# Side-chain changes in a nanobody against a DUF1508 domain-containing protein

Target, a DUF1508 domain-containing protein from Oceanospirillales: MPFTFEISPAEQGLQHFRLLDGQGNTLILGGEYETKELTESVIQKVRVGSMMSQFIAKCATPDGGMFFVIKDESGTVLAKSELFENEMDFNNTLHKVRESACIAQISYS

Starting nanobody, numbered sequentially along the chain: QVQLVESGGGLVQAGGSLRLSCAASGFGDRILRMAWYRQAPGKEREWVAAIRVSDGSTKYADSVKGRFTISRDNAKNTVYLQMNSLKPEDTAVYYCYVMTFRDYWGQGTQVTVSA

Predicted structure:
């Protein structure tokens, strides 16, 4: 199964997206947006940003967990990855996201 | 609405135990991590314990290892902190923290440990 951006309802009539791998695991979480169209436009920025290292930042939690974010040109965080406990899993997932997010199709649930 | 509600704080003698709870509602299945932080008067907020939601793995600050246990009730989206062998140095406001796309903090619950 290919990687997929899933748009789904959130609370209060908002929309939310996730990037799923072929097994249905969440790799990236998006925020909440007023419409599907706005959500789709953010996904397009995430596709572009995933290919450009200057829009990707590695972050850490105080307990040593790590995750990455994808930002737009203004520095606004558009998406946050799931949490990793070791560098190998972090690097492997980041590599896959950078290769696959740009071509991942959108599904609606 | 997303909401975090801590409970279980109070006054206890040194050597005693308390169990804190944090009920998380409105998050659905989007939680990545749940954790406890604490802030003593005049000090910066510090991390205490964390649980990763995907696999249930736990981590602890060195100052609480062996005395505190974090656990989670998946059915209720509730996280607990069992605090044993309490010391006066554990006196602080304890905050629940939930990590999703955004960071969410509870209002805090006071724990006071008397000598």
């Amino acid at each position: 199964m290919p990687f997929t951006f899933e748009i789904s309802p959130a609370e209060q009539g908002l929309q939310h997206f996730r990037l799923l791998d072929g097994q249905g695991n969440t790799l990236i979480l998006g925020g909440e947006y007023e419409t599907k169209e706005l959500t789709e436009s953010v996904i397009q920025k995430v596709r572009v940003g995933s290919m450009m290292s200057q829009f990707i930042a590695k972050c850490a939690t105080p307990d040593g967990g790590m995750f990455f974010v994808i930002k737009d040109e203004s520095g606004t965080v558009l998406a946050k990855s799931e949490l990793f406990e070791n560098e190998m899993d972090f690097n492997n997932t980041l590599h896959k996201v950078r290769e696959s997010a740009c071509i991942a199709q959108i599904s609606y649930s | 609405q997303v909401q975090l509600v801590e409970s279980g704080g109070g006054l206890v003698q040194a050597g005693g135990s308390l169990r804190l709870s944090c009920a998380a509602s409105g998050f659905g299945d989007r939680i990545l991590r749940m954790a406890w932080y604490r802030q003593a008067p005049g000090k910066e907020r510090e991390w205490v314990a964390a649980i990763r939601v995907s696999d249930g793995s736990t981590k602890y600050a060195d100052s609480v290892k062996g005395r505190f246990t974090i656990s989670r009730d998946n059915a209720k989206n509730t996280v607990y902190l069992q605090m044993n062998s309490l010391k006066p140095e554990d006196t602080a406001v304890y905050y629940c923290y939930v990590m999703t796309f955004r960071d969410y903090w509870g209002q805090g619950t006071q724990v006071t440990v008397s000598a």

All structures and binding outcomes below are computed predictions, not measurements.

## Valine in place of Arg52, tryptophan in place of Asp103

With Val52 in CDR2 and Trp103 in CDR3, the complex shows severely impaired predicted binding. In the starting binder, Arg52 forms a salt bridge with target Glu85, and Asp103 forms one with target Lys80. Neutral replacements cannot keep these pairings, but the candidate has no reliable pose, and neither change is tested alone.

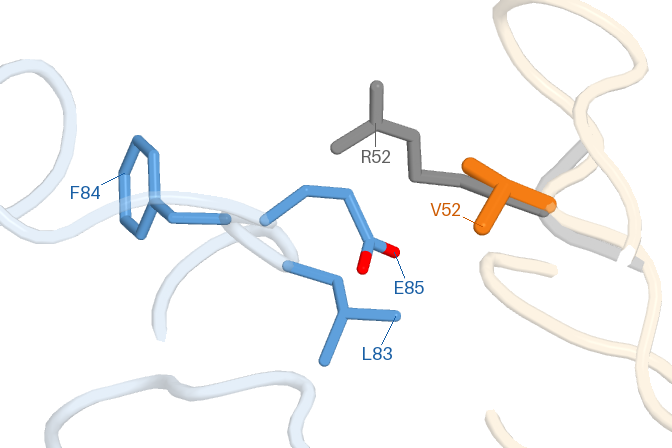
Valine in place of Arg52, overlaid on the earlier pose near target Leu83 and Glu85, with the old side chain gray, the new one orange and target residues blue. Throughout, dashed lines are the polar contacts of just the one model drawn; some don't hold up in repeat predictions, and the text doesn't count them.

## Tryptophan in place of Leu32

The modelled interface with Trp32 in CDR1 is likely worse than that of the current lead, still the starting binder. Leucine rests against target Leu29 and Glu82. The larger indole may fit poorly there, although no dependable pose is available to show it.

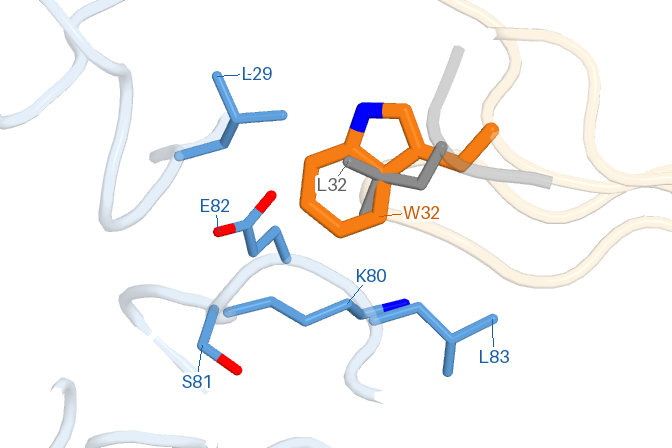
Tryptophan in place of Leu32, near target Leu29 and Glu82.

## Asparagine in place of Asp29, histidine in place of Lys59

Together, Asn29 in CDR1 and His59 in CDR2 are expected to raise affinity, and both are carried forward. Their salt bridges, to target Arg18 and Glu85 respectively, disappear. However, His59 still packs against target Asp63, which now also contacts binder Ala50 and forms a salt bridge and backbone hydrogen bond with binder Arg52. This regrouping may outweigh the losses.

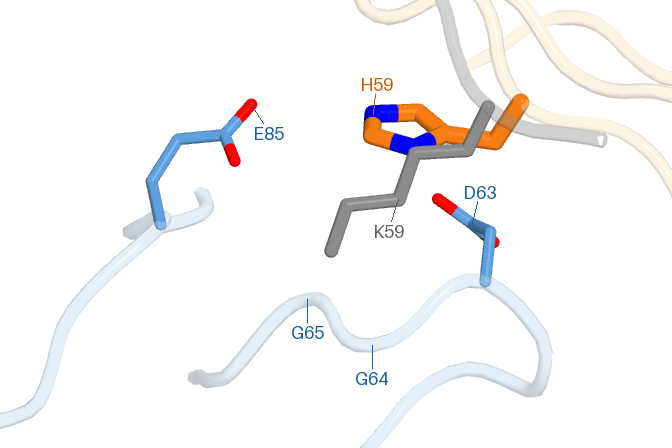
Histidine in place of Lys59, near target Asp63 and Glu85.

## Histidine in place of Asp55, valine in place of Met99

Predicted binding with His55 in CDR2 and Val99 in CDR3 is worse than that of the current lead. Histidine removes a negative charge near target Glu85 but makes little contact. The short valine loses methionine's packing against target Phe67, and contacts with target Thr61 and Pro62 also lapse. Lost packing is a plausible cause, though the two changes cannot be separated.

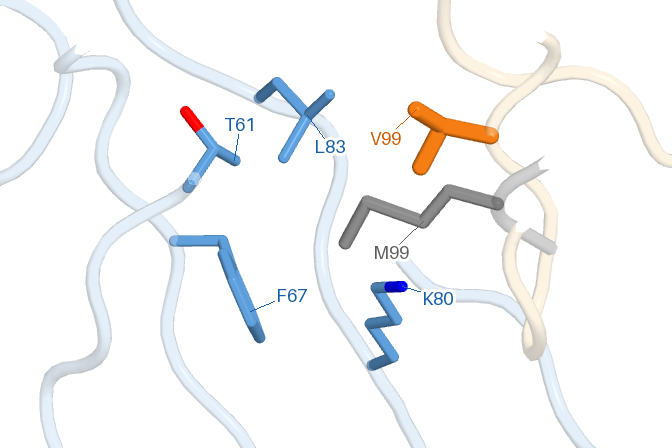
Valine in place of Met99, near target Phe67, Lys80 and Leu83.

## Lysine in place of Arg102

With Lys102 in CDR3, the complex shows essentially unchanged predicted binding, and the change is not kept. Arginine only grazes target Glu32 and Lys80, and lysine only grazes the latter. A swap that preserves charge at so peripheral a position probably alters little.

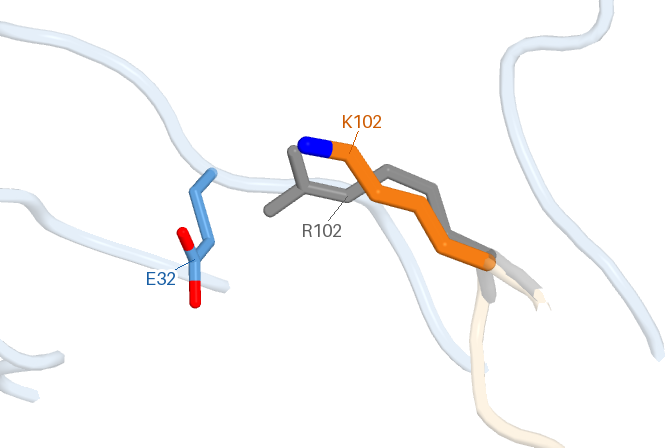
Lysine in place of Arg102, near target Glu32.

## Lysine in place of Arg52

The modelled interface with Lys52 is likely equal to that of the current lead, which retains arginine. Lysine gives up the bonds to target Asp63 but keeps the Glu85 salt bridge and Leu83 packing, while binder Ser54 gains a hydrogen bond to target Glu82. Either long, positive side chain appears to suit this acidic patch.

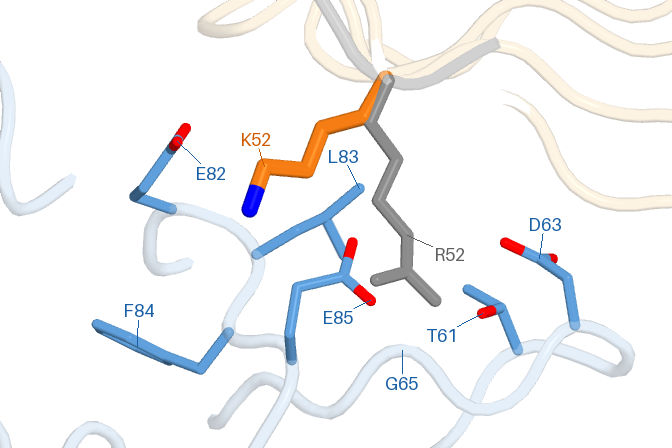
Lysine in place of Arg52, near target Asp63, Leu83 and Glu85.

## Lysine in place of His59, leucine in place of Met99

Restoring Lys59 alongside Leu99 is expected to lower affinity sharply. Lysine recovers its bonds to target Glu85 and the Asp63 backbone, but binder Arg52 loses its own hydrogen bond to that backbone. Leucine contacts target Leu83 instead of Phe67, and packing on target Thr61 and Pro62 is lost. The extra salt bridge evidently does not compensate, though the share of each change is unknown.

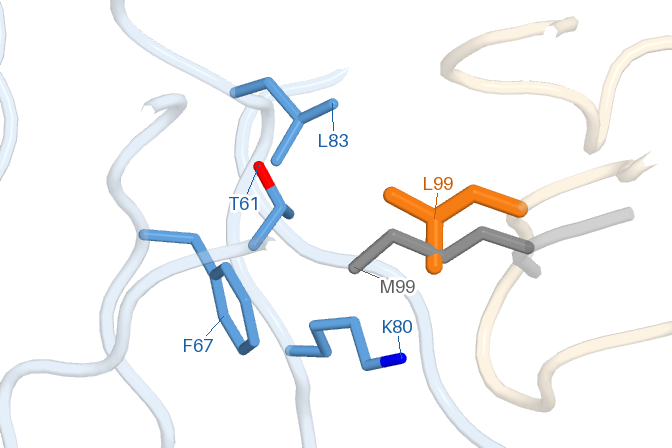
Leucine in place of Met99, near target Phe67 and Leu83.

## Tyrosine in place of Phe101

Predicted binding with Tyr101 in CDR3 is worse than that of the current lead. Phenylalanine lies against target Gly30, Gly31, Val77, Leu78 and Ala79, and its backbone hydrogen-bonds to target Lys80. Tyrosine keeps only the glycine contacts, suggesting that this largely nonpolar site accommodates the added hydroxyl poorly.

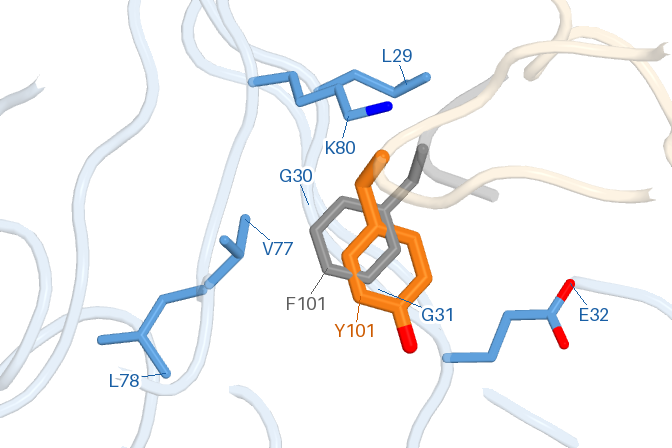
Tyrosine in place of Phe101, near target Gly30, Gly31, Val77 and Leu78.

## Tyrosine in place of Leu32, histidine in place of Ser57

With Tyr32 and, in CDR2, His57, the complex shows impaired predicted binding. Tyrosine extends leucine's contacts to target Lys80 and Ser81, and histidine keeps serine's hydrogen bond to target Glu85. Meanwhile, binder Arg30 leaves target His16 and Glu32 for Glu82, and binder Arg52 loses its hydrogen bond to the target Asp63 backbone. The added bulk may unsettle these neighbors.

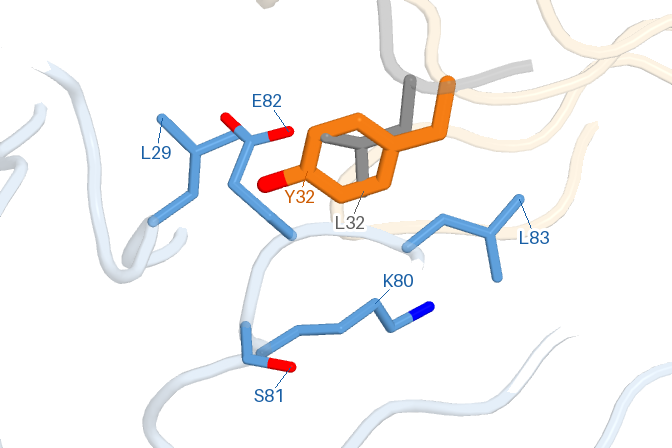
Tyrosine in place of Leu32, near target Leu29, Lys80, Ser81 and Glu82.

## Aspartate in place of Phe101

The modelled interface with Asp101 is likely far worse than that of the current lead, and no convincing pose emerges. Aspartate removes the ring that covers target Val77, Leu78 and Ala79. Burying a charge against these nonpolar residues would probably be costly as well.

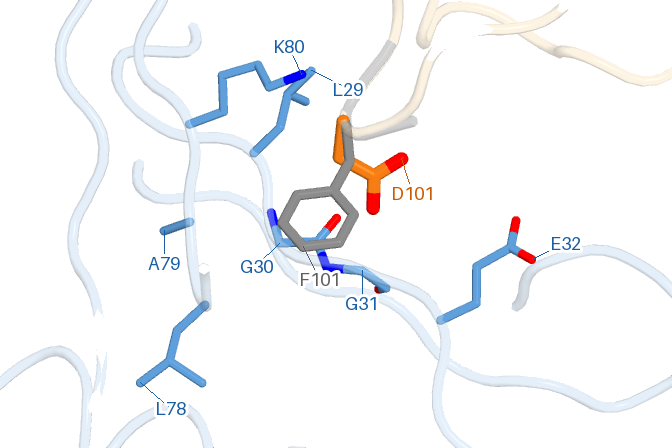
Aspartate in place of Phe101, overlaid on the earlier pose near target Gly30, Leu78 and Ala79.

## Asparagine in place of Leu32, tyrosine in place of Arg52

Combining Asn32 with Tyr52 is expected to lower affinity. Asparagine trades packing on target Leu29 and Glu82 for a hydrogen bond to the Ser81 backbone. Tyrosine packs broadly and hydrogen-bonds to target Asp63 and Gly65, but cannot reproduce arginine's salt bridges to Asp63 and Glu85. Either loss could account for the result.

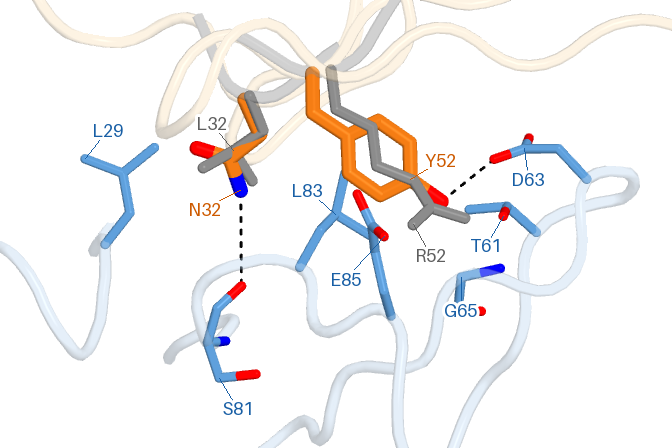
Asparagine in place of Leu32 and tyrosine in place of Arg52, near target Leu29, Asp63, Ser81 and Glu85.

## Tyrosine in place of Arg33

Predicted binding with Tyr33 in CDR1 is better than that of the current lead, and the change is adopted. Like arginine, tyrosine packs against target Thr61, Asp63 and Leu83, but a hydrogen bond replaces the Asp63 salt bridge. Binder Leu32 and Ser54 gain contacts, while binder Arg52 and Ser57 lose their bonds to target Glu85. A rigid ring with a polar tip may suit this mixed surface better than a flexible, charged chain.

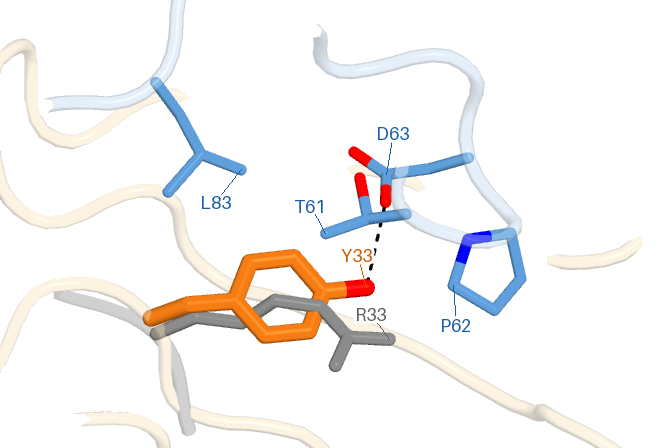
Tyrosine in place of Arg33, near target Thr61, Asp63 and Leu83.

## Tryptophan in place of Leu32, asparagine in place of Tyr33

With Trp32 and Asn33, the complex shows impaired predicted binding. Tryptophan keeps target Leu29 and reaches Thr26, Ser81 and Glu82, but leaves Lys80. The smaller asparagine retains only target Leu83, losing Thr61 and Asp63. Both changes may contribute, since Trp32 alone was unfavorable in the starting binder.

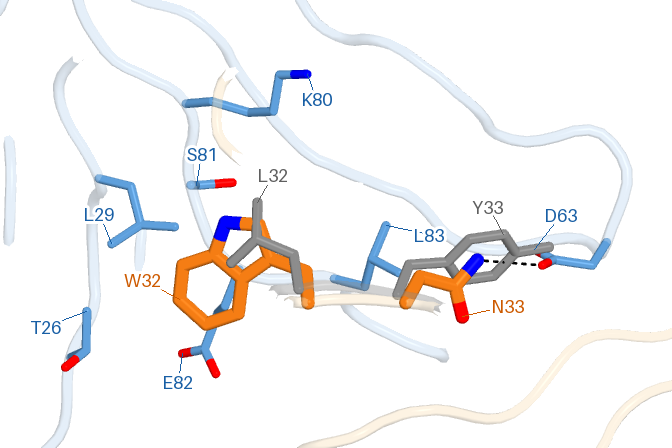
Tryptophan in place of Leu32 and asparagine in place of Tyr33, near target Leu29, Asp63 and Leu83.

## Isoleucine in place of Tyr33, glycine in place of Phe101

The modelled interface with Ile33 and Gly101 is likely far worse than that of the current lead. No trustworthy pose is obtained, so the explanation rests on chemistry. Isoleucine has no hydroxyl to offer target Asp63, and glycine has no side chain to cover target Val77, Leu78 and Ala79.

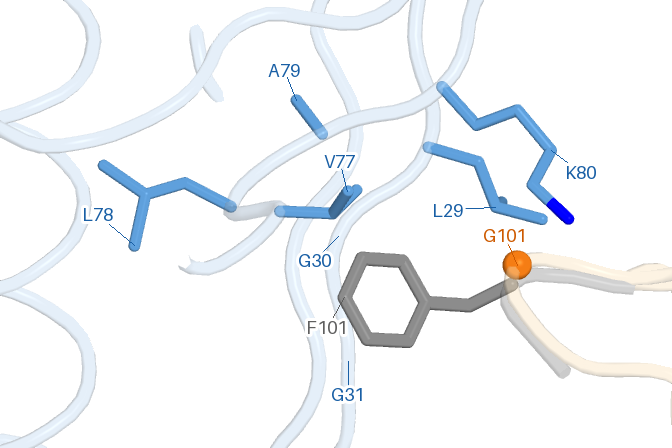
Glycine in place of Phe101, overlaid on the earlier pose near target Val77, Leu78 and Ala79.

## Aspartate in place of Leu32

Asp32 in the binder is expected to lower affinity substantially. Leucine's packing against target Leu29 and Lys80 gives way to a glancing contact with Leu83. Nearby binder Arg30 also loses target His16, Leu29 and Glu32. A carboxylate is probably ill suited to this nonpolar contact, particularly with target Glu82 close by.

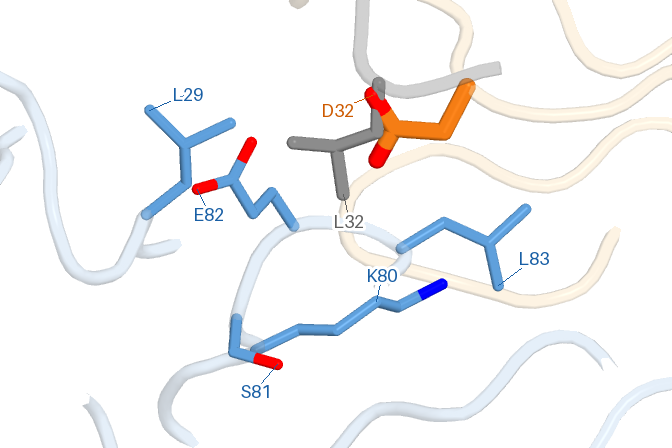
Aspartate in place of Leu32, near target Leu29, Lys80 and Glu82.

## Glycine in place of Asp55

Predicted binding with Gly55 is better than that of the current lead, and the change is kept. Glycine makes almost no contact but removes a negative charge beside target Glu85. Binder Arg52 regains its salt bridge to that glutamate and packs against target Gly65. Relief of repulsion is a likely contributor, although His55 also removed the charge and fared worse when paired with Val99.

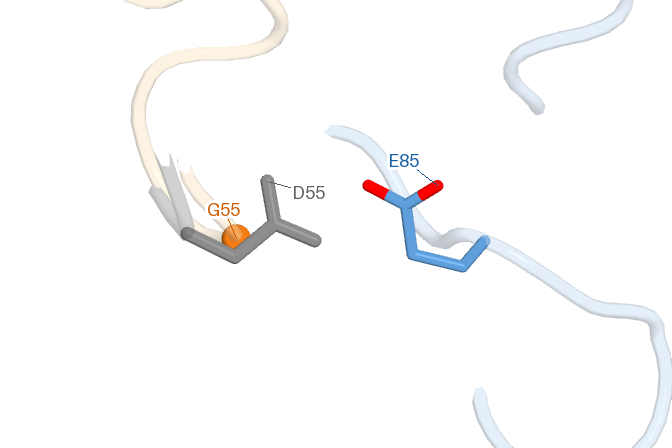
Glycine in place of Asp55, near target Glu85.

## The final design and what the target favors

The best design carries Asn29, Tyr33, Gly55 and His59. Its modelled pose is confident, and its predicted binding is far better than that of the starting nanobody.

Final sequence: QVQLVESGGGLVQAGGSLRLSCAASGFGNRILYMAWYRQAPGKEREWVAAIRVSGGSTHYADSVKGRFTISRDNAKNTVYLQMNSLKPEDTAVYYCYVMTFRDYWGQGTQVTVSA

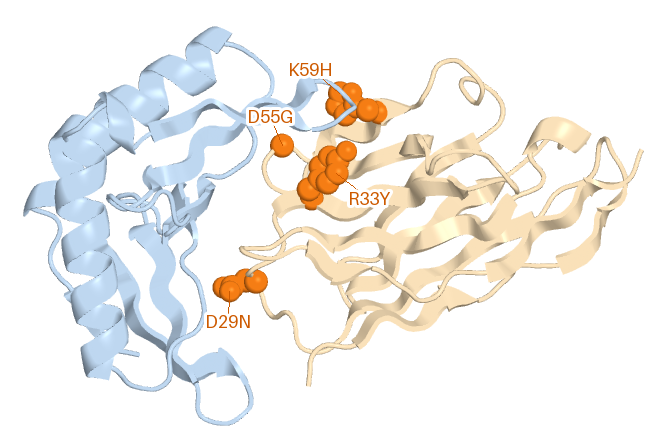
The final complex, with the target pale blue, the binder pale orange and side chains that differ from the start as orange spheres.

The predictions favor nonpolar contacts on the target's strands. Binder position 101 is best served by phenylalanine against target Gly30, Gly31 and Val77 to Ala79, and position 32 by leucine against target Leu29 and Lys80. Methionine at 99 reaches target Phe67, although its replacements were tested only in pairs. Binder Asp103 and the backbones of Thr100 and Phe101 hold target Lys80.

Around target Asp63 and Glu85, the predictions favor tyrosine at binder position 33, arginine or lysine at 52, and glycine at 55. Histidine at 59, introduced together with Asn29, joins framework Trp47 against target Asp63.

They disfavor aspartate at binder positions 32, 55 and 101, large rings at 32, and even an added hydroxyl at 101. Salt bridges alone are a poor guide, as predicted binding improves in candidates that give them up at positions 29, 33 and 59.